Improving a minibinder against LptA

The target was lipopolysaccharide export system protein LptA from a Gammaproteobacteria bacterium.

Target sequence: MKKLLLLMTLMLSTTSFSEDKLVSPDMPIDLVADSGSYDQLAGIAIYQGNVVLTQGVSTIWADKLSVFVKDNAAERVEATGYPVKFEYKGKEQPITGSGNRIVYHVKTEVITLSGNAVVRQGKDTVRGNQLTYNLRKEIVGGQRIKMTFLPKKK

Starting binder sequence: MKVVAEKSKDRLRLRVEIKDDDGEVVAEAEVDLEKLTIHFNGVRRGGSFTADDFPQLMDTLLEKSKEDDVFVIEV

Predicted complex (target, then binder):
Amino acid sequence: MKKLLLLMTLMLSTTSFSEDKLVSPDMPIDLVADSGSYDQLAGIAIYQGNVVLTQGVSTIWADKLSVFVKDNAAERVEATGYPVKFEYKGKEQPITGSGNRIVYHVKTEVITLSGNAVVRQGKDTVRGNQLTYNLRKEIVGGQRIKMTFLPKKK
Amino acid sequence: MKVVAEKSKDRLRLRVEIKDDDGEVVAEAEVDLEKLTIHFNGVRRGGSFTADDFPQLMDTLLEKSKEDDVFVIEV
């Protein structure tokens, strides 16, 4: 009887990153949308219209957000918009991104941002048709990637 | 936070209000007990969804609806 938080927690927090305790399963989840639905037989929750999802230091802005449930746990999250945006403030320099679609695969901990995708941290920018970010390994990949890094002071 | 539910007269649907700790309605929903669907209007709240995810919320609503025509779920 405690899985509603699990659905949102799996989207916003992973247990594979040992120093990411800024987001925890007990942190409040704030979800705003114009409407939504849940279909238990299909295993899909849908939020539509001016969607804002916030947990801890993570925020997603979208026109539509879907959560796909398998075996009573979130398996995949899809957010779409023109643009969809996200922000993660769990690091010294916030990570932000925009595109037309975000797909988060919970088990692999991979975020895919597509449709004029841009991810920024500080002055570093990664652009592409499709950008893939592995939350566990902090590795950026994708298709037709262009990266812009500014010189660091050391 | 409270989930307040009442069965329709045909007993095939639930009308649901989600209230915050101040008693304000932050969302309204209709549950189809035959199709196992929930539809929400005005999905807006601050604070915590610390109860169950939607699969478990649906299971709880189904179980409680067998017992009572009007019921409250505390979270």
């Amino acid at each position: 009887m405690k899985k509603l938080l699990l659905l949102m927690t799996l989207m916003l927090s992973t247990t594979s990153f040992s120093e990411d305790k800024l987001v925890s399963p007990d942190m409040p989840i704030d979800l705003v949308a114009d409407s939504g639905s849940y279909d238990q037989l299909a295993g899909i929750a849908i939020y539509q219209g001016n969607v804002v999802l916030t947990q801890g230091v993570s925020t997603i802005w979208a026109d539509k957000l879907s959560v796909f449930v398998k075996d009573n746990a979130a398996e995949r999250v899809e957010a779409t918009g023109y643009p969809v945006k996200f922000e993660y403030k769990g690091k010294e320099q916030p990570i932000t991104g925009s595109g037309n679609r975000i797909v988060y695969h919970v088990k692999t901990e991979v975020i895919t941002l597509s449709g004029n995708a841009v991810v920024r941290q500080g002055k570093d920018t990664v652009r592409g048709n499709q950008l893939t970010y592995n939350l566990r390994k902090e590795i950026v990949g994708g298709q037709r990637i262009k990266m812009t890094f500014l010189p660091k002071k050391k | 936070m409270k989930v307040v539910a009442e069965k329709s007269k045909d007993r095939l649907r639930l009308r649901v209000e989600i209230k915050d700790d101040d008693g304000e309605v932050v969302a309204e929903a209709e549950v189809d007990l035959e199709k196992l669907t929930i539809h929400f209007n005005g999905v807006r709240r601050g604070g915590s969804f610390t109860a169950d995810d939607f699969p478990q919320l649906m299971d709880t609503l189904l179980e409680k609806s067998k017992e009572d025509d009007v019921f409250v779920i505390e979270v």

All structures and binding changes described here were computed by a predictive model, and none was measured.

1. The swap H39->T, in the binder's fourth strand, was predicted to weaken binding. The histidine had rested against target S37, and with threonine the binder could not be placed reliably on the target. Threonine generally suits a strand, so its shorter reach toward S37 may have been the difficulty in this design. The starting sequence was kept.

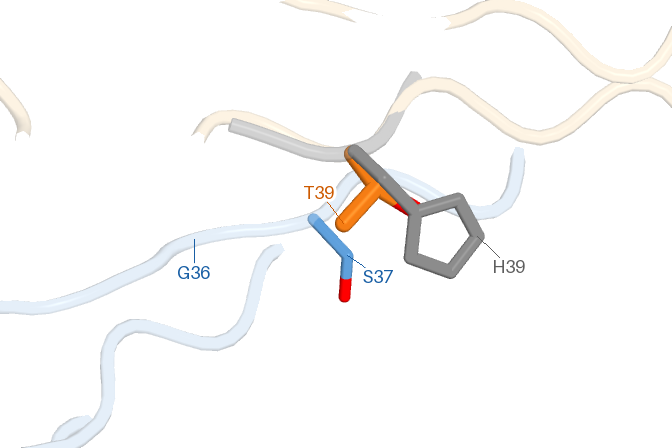
Binder swap H39->T beside target G36 and S37, with the old side chain in gray, the new one in orange and the target residues in blue. Dashes in these pictures mark polar contacts in a single prediction; the discussion ignores those that don't recur across predictions.

2. M58->Y, in the binder's first helix, was predicted to impair binding severely. Methionine had lain against target Y38 and Q40, whereas the mutant had no dependable bound arrangement. A rigid aromatic ring probably could not follow the contour that the slender, flexible methionine had occupied, and the swap was dropped.

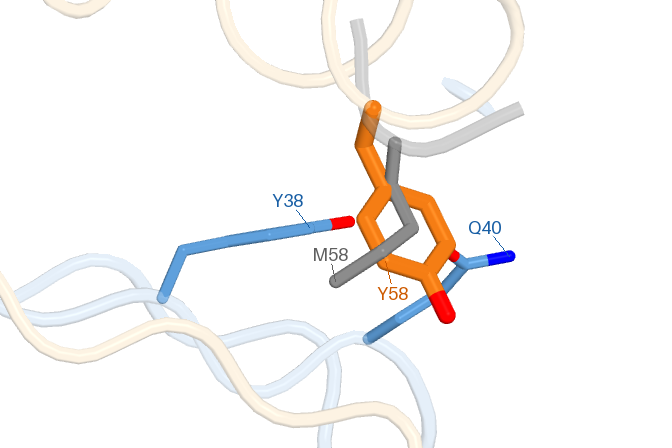
Binder swap M58->Y near target Y38 and Q40, with the mutant laid onto the earlier design's pose.

3. With D52->E, in the same helix, predicted affinity rose. Aspartate had made no lasting contact with the target, but glutamate settled against target A73 and A74 and formed a hydrogen bond to the A74 backbone. Its extra methylene group plausibly supplied the necessary reach without altering the charge. Elsewhere, binder R45 gained contact with target D30, while binder S48 left target P28. This mutant became the best design so far.

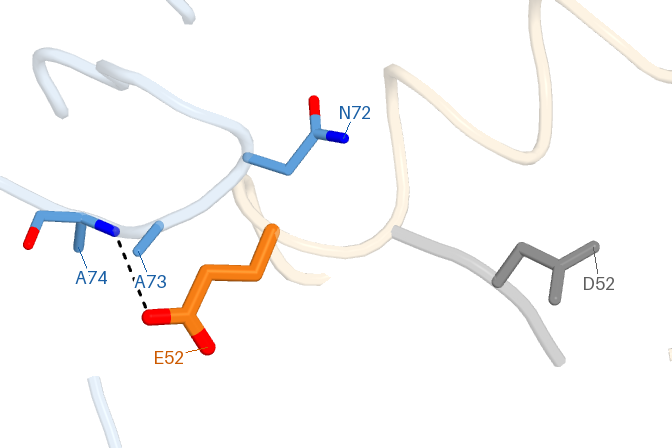
Binder swap D52->E near target N72, A73 and A74, with the old binder laid onto the new pose.

4. The helix mutant M58->F/D59->N ranked far lower than the best design so far. Binder M58 had touched target Y38 and Q40, and binder D59 had hydrogen-bonded to that same glutamine. After the swaps, the model found no convincing complex. The result echoed the earlier aromatic ring at position 58, but removing the charge at position 59 could also have contributed. Neither swap was kept.

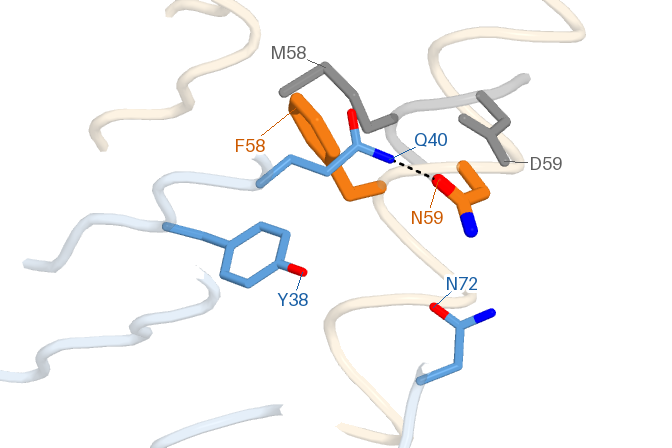
Binder swaps M58->F/D59->N near target Y38, Q40 and N72.

5. M58->D was predicted to be strongly deleterious. Methionine's contacts with target Y38 and Q40 gave way to an uncertain placement of the whole binder. Aspartate is short, charged and costly to remove from water, so it was probably a poor substitute for a nonpolar chain beside a tyrosine ring. Methionine stayed.

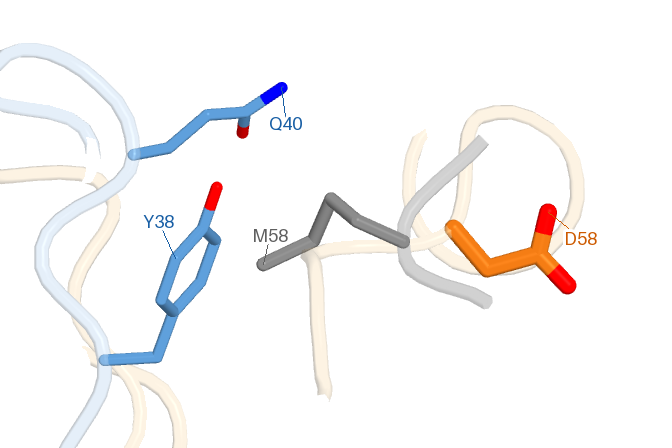
Binder swap M58->D near target Y38 and Q40.

6. Predicted affinity fell with A51->L, also in the first helix. Alanine had touched target V67, and leucine reached both V67 and I29. Binder V43 gained contact with target S35 as well, but binder R45 and G46 lost their hold on target D30, and binder T50 left target I29. The larger side chain may have won its new contact by displacing the neighboring loop, so added contact at one position did not guarantee a better interface. Alanine was retained.

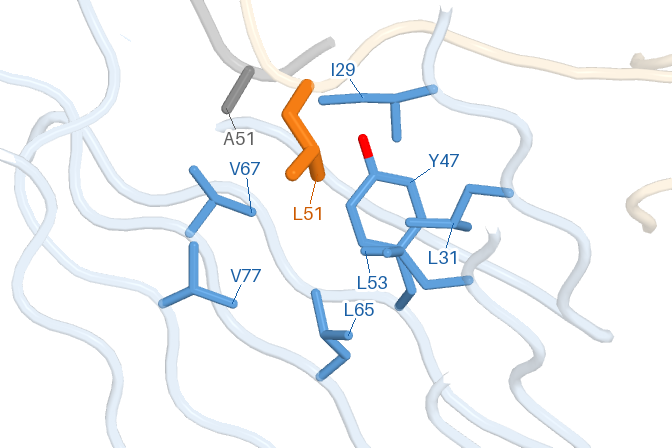
Binder swap A51->L among target residues including I29, L31, Y47 and V67.

7. The loop swap K35->A was predicted to be neutral. Lysine had only grazed target L41, and alanine did the same. The long, charged side chain therefore seemed to contribute little at this edge of the interface, and the best design so far was unchanged.

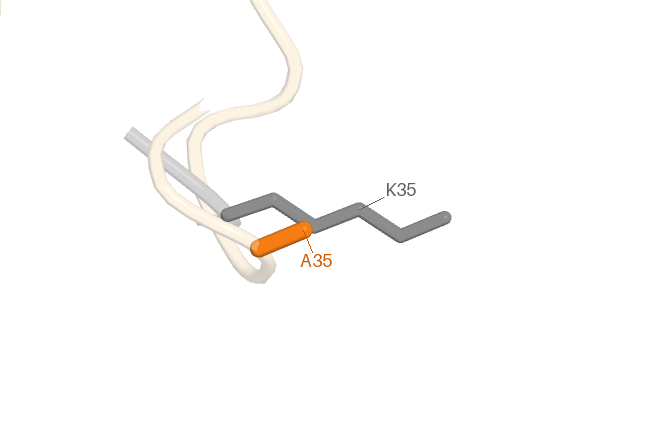
Binder swap K35->A, with no target residue close enough to be drawn.

8. L36->E/S48->D left predicted affinity about where it was. In the binder's fourth strand, position 36 kept its backbone hydrogen bond with target Q40, while its packing shifted from target L41 to Q40. In the loop, serine had touched target L31 and bonded to its backbone, whereas aspartate merely brushed target I29. Binder P55 gained a hydrogen bond to target Q40 and contact with target V69, and binder T50 lost target I29. These gains and losses may have balanced, and the pair was not carried forward.

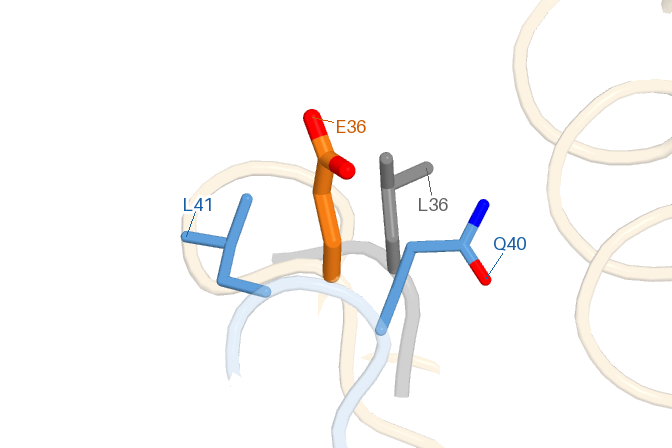
Binder swap L36->E near target Q40 and L41.

9. F49->A, in the loop before the binder's first helix, ranked about level with the best design so far. The phenylalanine's backbone had hydrogen-bonded to target Y47, while alanine had no persistent target contact. Binder R45 and G46 parted from target D30, and binder T50 from target I29, but binder V43 gained packing against target S35 and Y47. That gain may have offset the losses, and the aromatic ring itself appeared dispensable. The swap was not adopted.

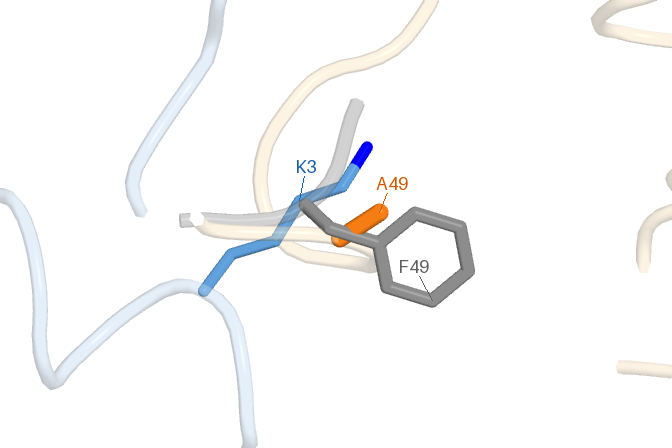
Binder swap F49->A with target K3.

10. L36->P was predicted to impair binding. Proline preserved the backbone hydrogen bond with target Q40 and lay against both Q40 and L41. The losses came farther away, where binder R45 and G46 separated from target D30 and binder E52 lost its hydrogen bond to target A74. Proline restricts backbone geometry, so it may have altered the strand enough to shift how the rest of the binder sat. Leucine remained.

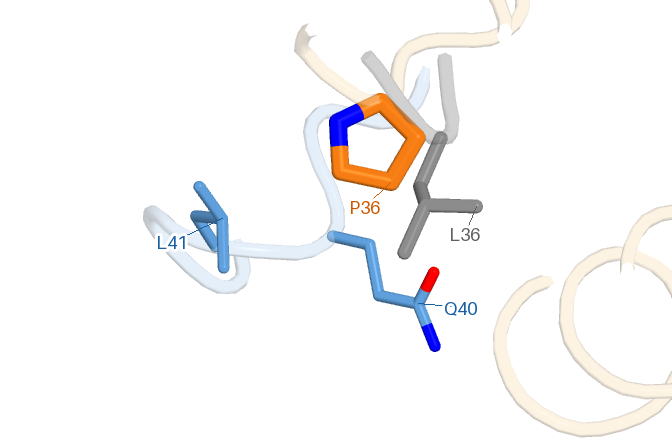
Binder swap L36->P near target Q40 and L41.

11. With H39->Y/F40->Y, in the fourth strand, predicted affinity fell sharply. Binder H39 had contacted target S37, while binder F40 had covered target G36 and S37 and paired with the G36 backbone. The mutant yielded no trustworthy complex and was discarded. A larger ring at position 39 or a new hydroxyl at position 40 could have disturbed this close strand pairing, but their effects could not be separated.

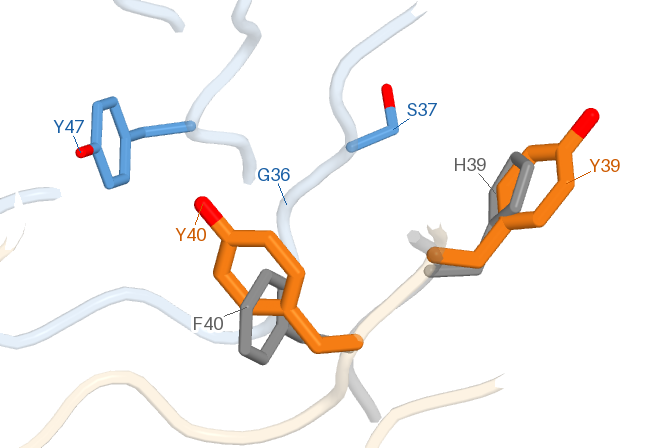
Binder swaps H39->Y/F40->Y near target G36, S37 and Y47.

12. The helix pair A51->I/F54->L was predicted to be neutral. Isoleucine kept alanine's contact with target V67 and added target I29 and A74. Leucine kept phenylalanine's contact with target Y38 but no longer reached target A45. Meanwhile, binder E52 lost its packing and hydrogen bond at target A74, and binder T50 lost target I29. Shrinking one side chain may have made room for enlarging the other, although neither swap was tested alone. Both were set aside.

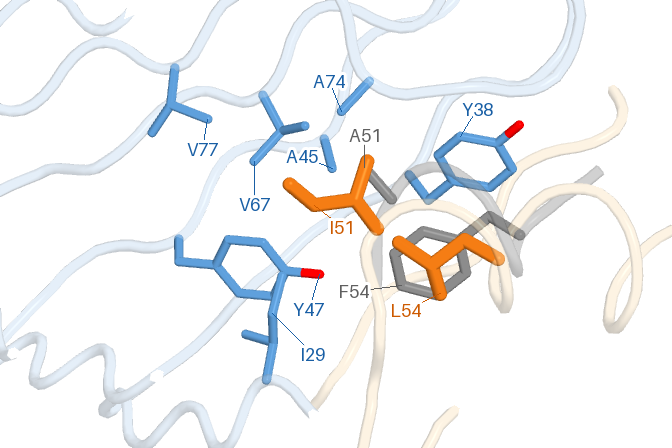
Binder swaps A51->I/F54->L among target residues including I29, Y38, A45, V67 and A74.

13. The loop swaps K35->H/R44->E were predicted to weaken binding greatly. Binder K35 had only skimmed target L41, and binder R44 had lightly touched target D30, L31 and V32, yet the mutant's position on the target became unreliable. Such faint contacts did not explain so large an effect. Repulsion between the new glutamate and target D30 was one possibility, but the earlier tolerance of alanine at position 35 did not rule out a penalty from histidine. The pair was rejected.

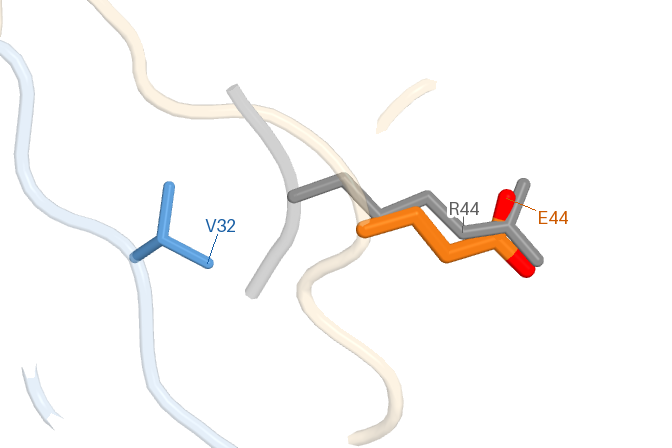
Binder swap R44->E near target V32.

14. M58->L ranked far below the best design so far. Although leucine preserved the nonpolar character of the residue lying against target Y38 and Q40, the model could not settle on a bound structure. Taken with the tyrosine and aspartate mutants, this suggested that the site depended on methionine's long, unbranched shape as well as its hydrophobicity. Methionine was again kept.

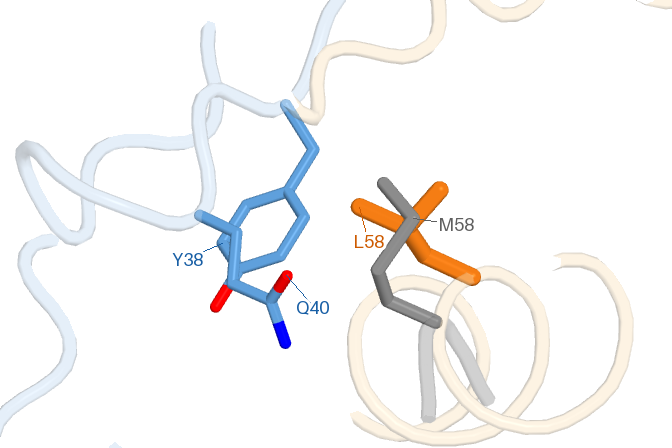
Binder swap M58->L near target Y38 and Q40.

15. F49->L was predicted to strengthen binding. Like alanine before it, leucine gave up the backbone hydrogen bond to target Y47 and made no consistent target contact, and binder R45 and G46 again left target D30. The contacts did not account for the improvement. A medium-sized nonpolar residue may have supported the binder's own loop better than either phenylalanine or alanine. This mutant, which also carried E52, became the best design so far.

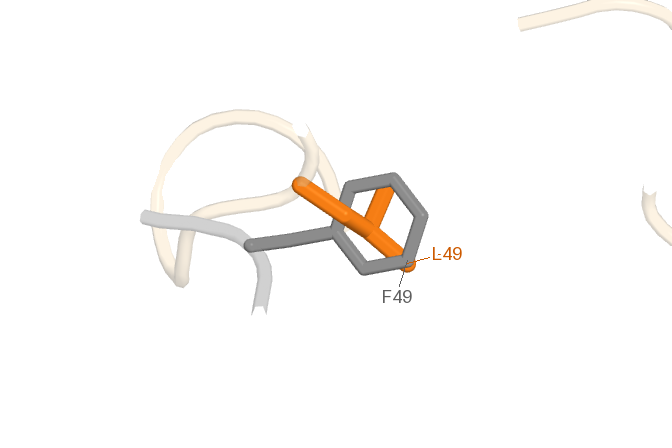
Binder swap F49->L, with no target residue near enough to be drawn.

16. G42->Q/V43->W, in the loop after the fourth strand, was predicted to be beneficial. Glutamine lost glycine's backbone hydrogen bond with target D34 and only brushed target A33, D34 and S35. Tryptophan kept valine's backbone bond with target A33 and its packing against target L31 and Y47, though not against A33. Binder R45 gained a backbone pairing with target L31, while binder P55 left target N72. The broad indole ring and the new pairing may have seated the loop better, but neither swap could be credited alone. Both were carried forward.

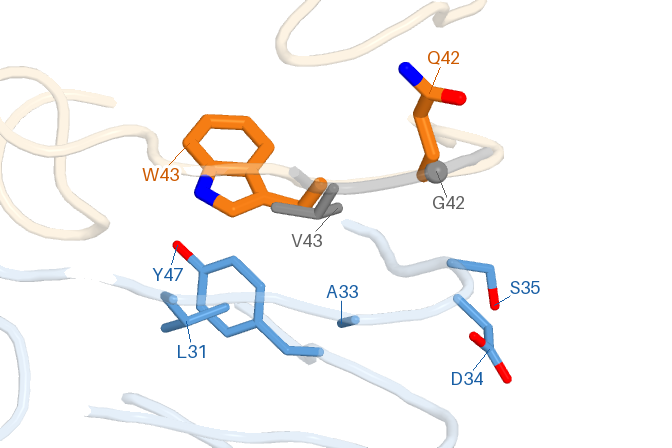
Binder swaps G42->Q/V43->W near target L31, A33, D34, S35 and Y47.

17. H39->T, now made in the best design so far, left predicted binding essentially unchanged. Histidine had rested on target S37, while threonine made only glancing contact with target G36 and S37. The same swap had ranked lower in the starting design, so the intervening changes may have made the interface less dependent on this side chain. Histidine was retained.

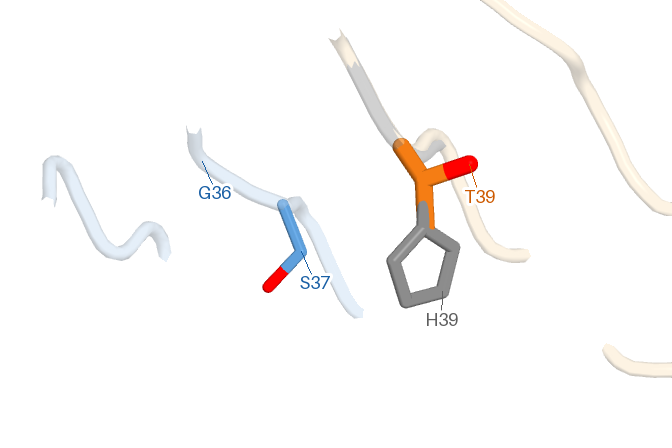
Binder swap H39->T beside target G36 and S37.

The best design overall was mutant 16, which carried G42->Q/V43->W/F49->L/D52->E. It ranked far higher than the starting design, and its interface was predicted with confidence.

Final binder sequence: MKVVAEKSKDRLRLRVEIKDDDGEVVAEAEVDLEKLTIHFNQWRRGGSLTAEDFPQLMDTLLEKSKEDDVFVIEV

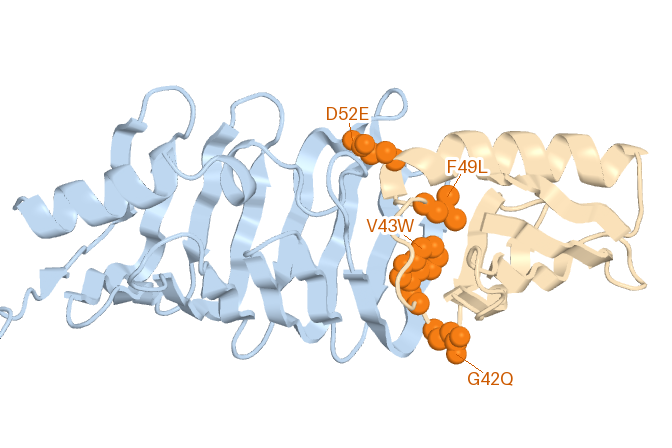
The whole final complex, with the target in pale blue, the binder in pale orange and the side chains that differ from the start as orange spheres.

Against LptA, the predictions favored a binder that paired its backbone along the target stretch from L31 to Q40. Binder L36, I38 and F40 bonded with target Q40, Y38 and G36, respectively, and binder W43 and R45 continued the pairing at target A33 and L31. Nonpolar side chains accompanied these bonds, with the rings of binder F40 and W43 both meeting target Y47. Tryptophan at 43 was favored together with glutamine at 42, and leucine was preferred at 49 despite lacking a stable target contact.

On the binder's helix, the predictions favored methionine at 58 against target Y38 and Q40, and glutamate at 52, long enough to reach the target A74 backbone. A small alanine at 51 fitted against target V67, binder F54 and P55 covered target Y38, and binder D59 hydrogen-bonded to target Q40.

The predictions argued most strongly against aromatic, branched or acidic replacements for binder M58, and against the pairs H39->Y/F40->Y and K35->H/R44->E. Proline at 36 and leucine at 51 were also disfavored, while threonine at 39 was tolerated only after the design had improved elsewhere.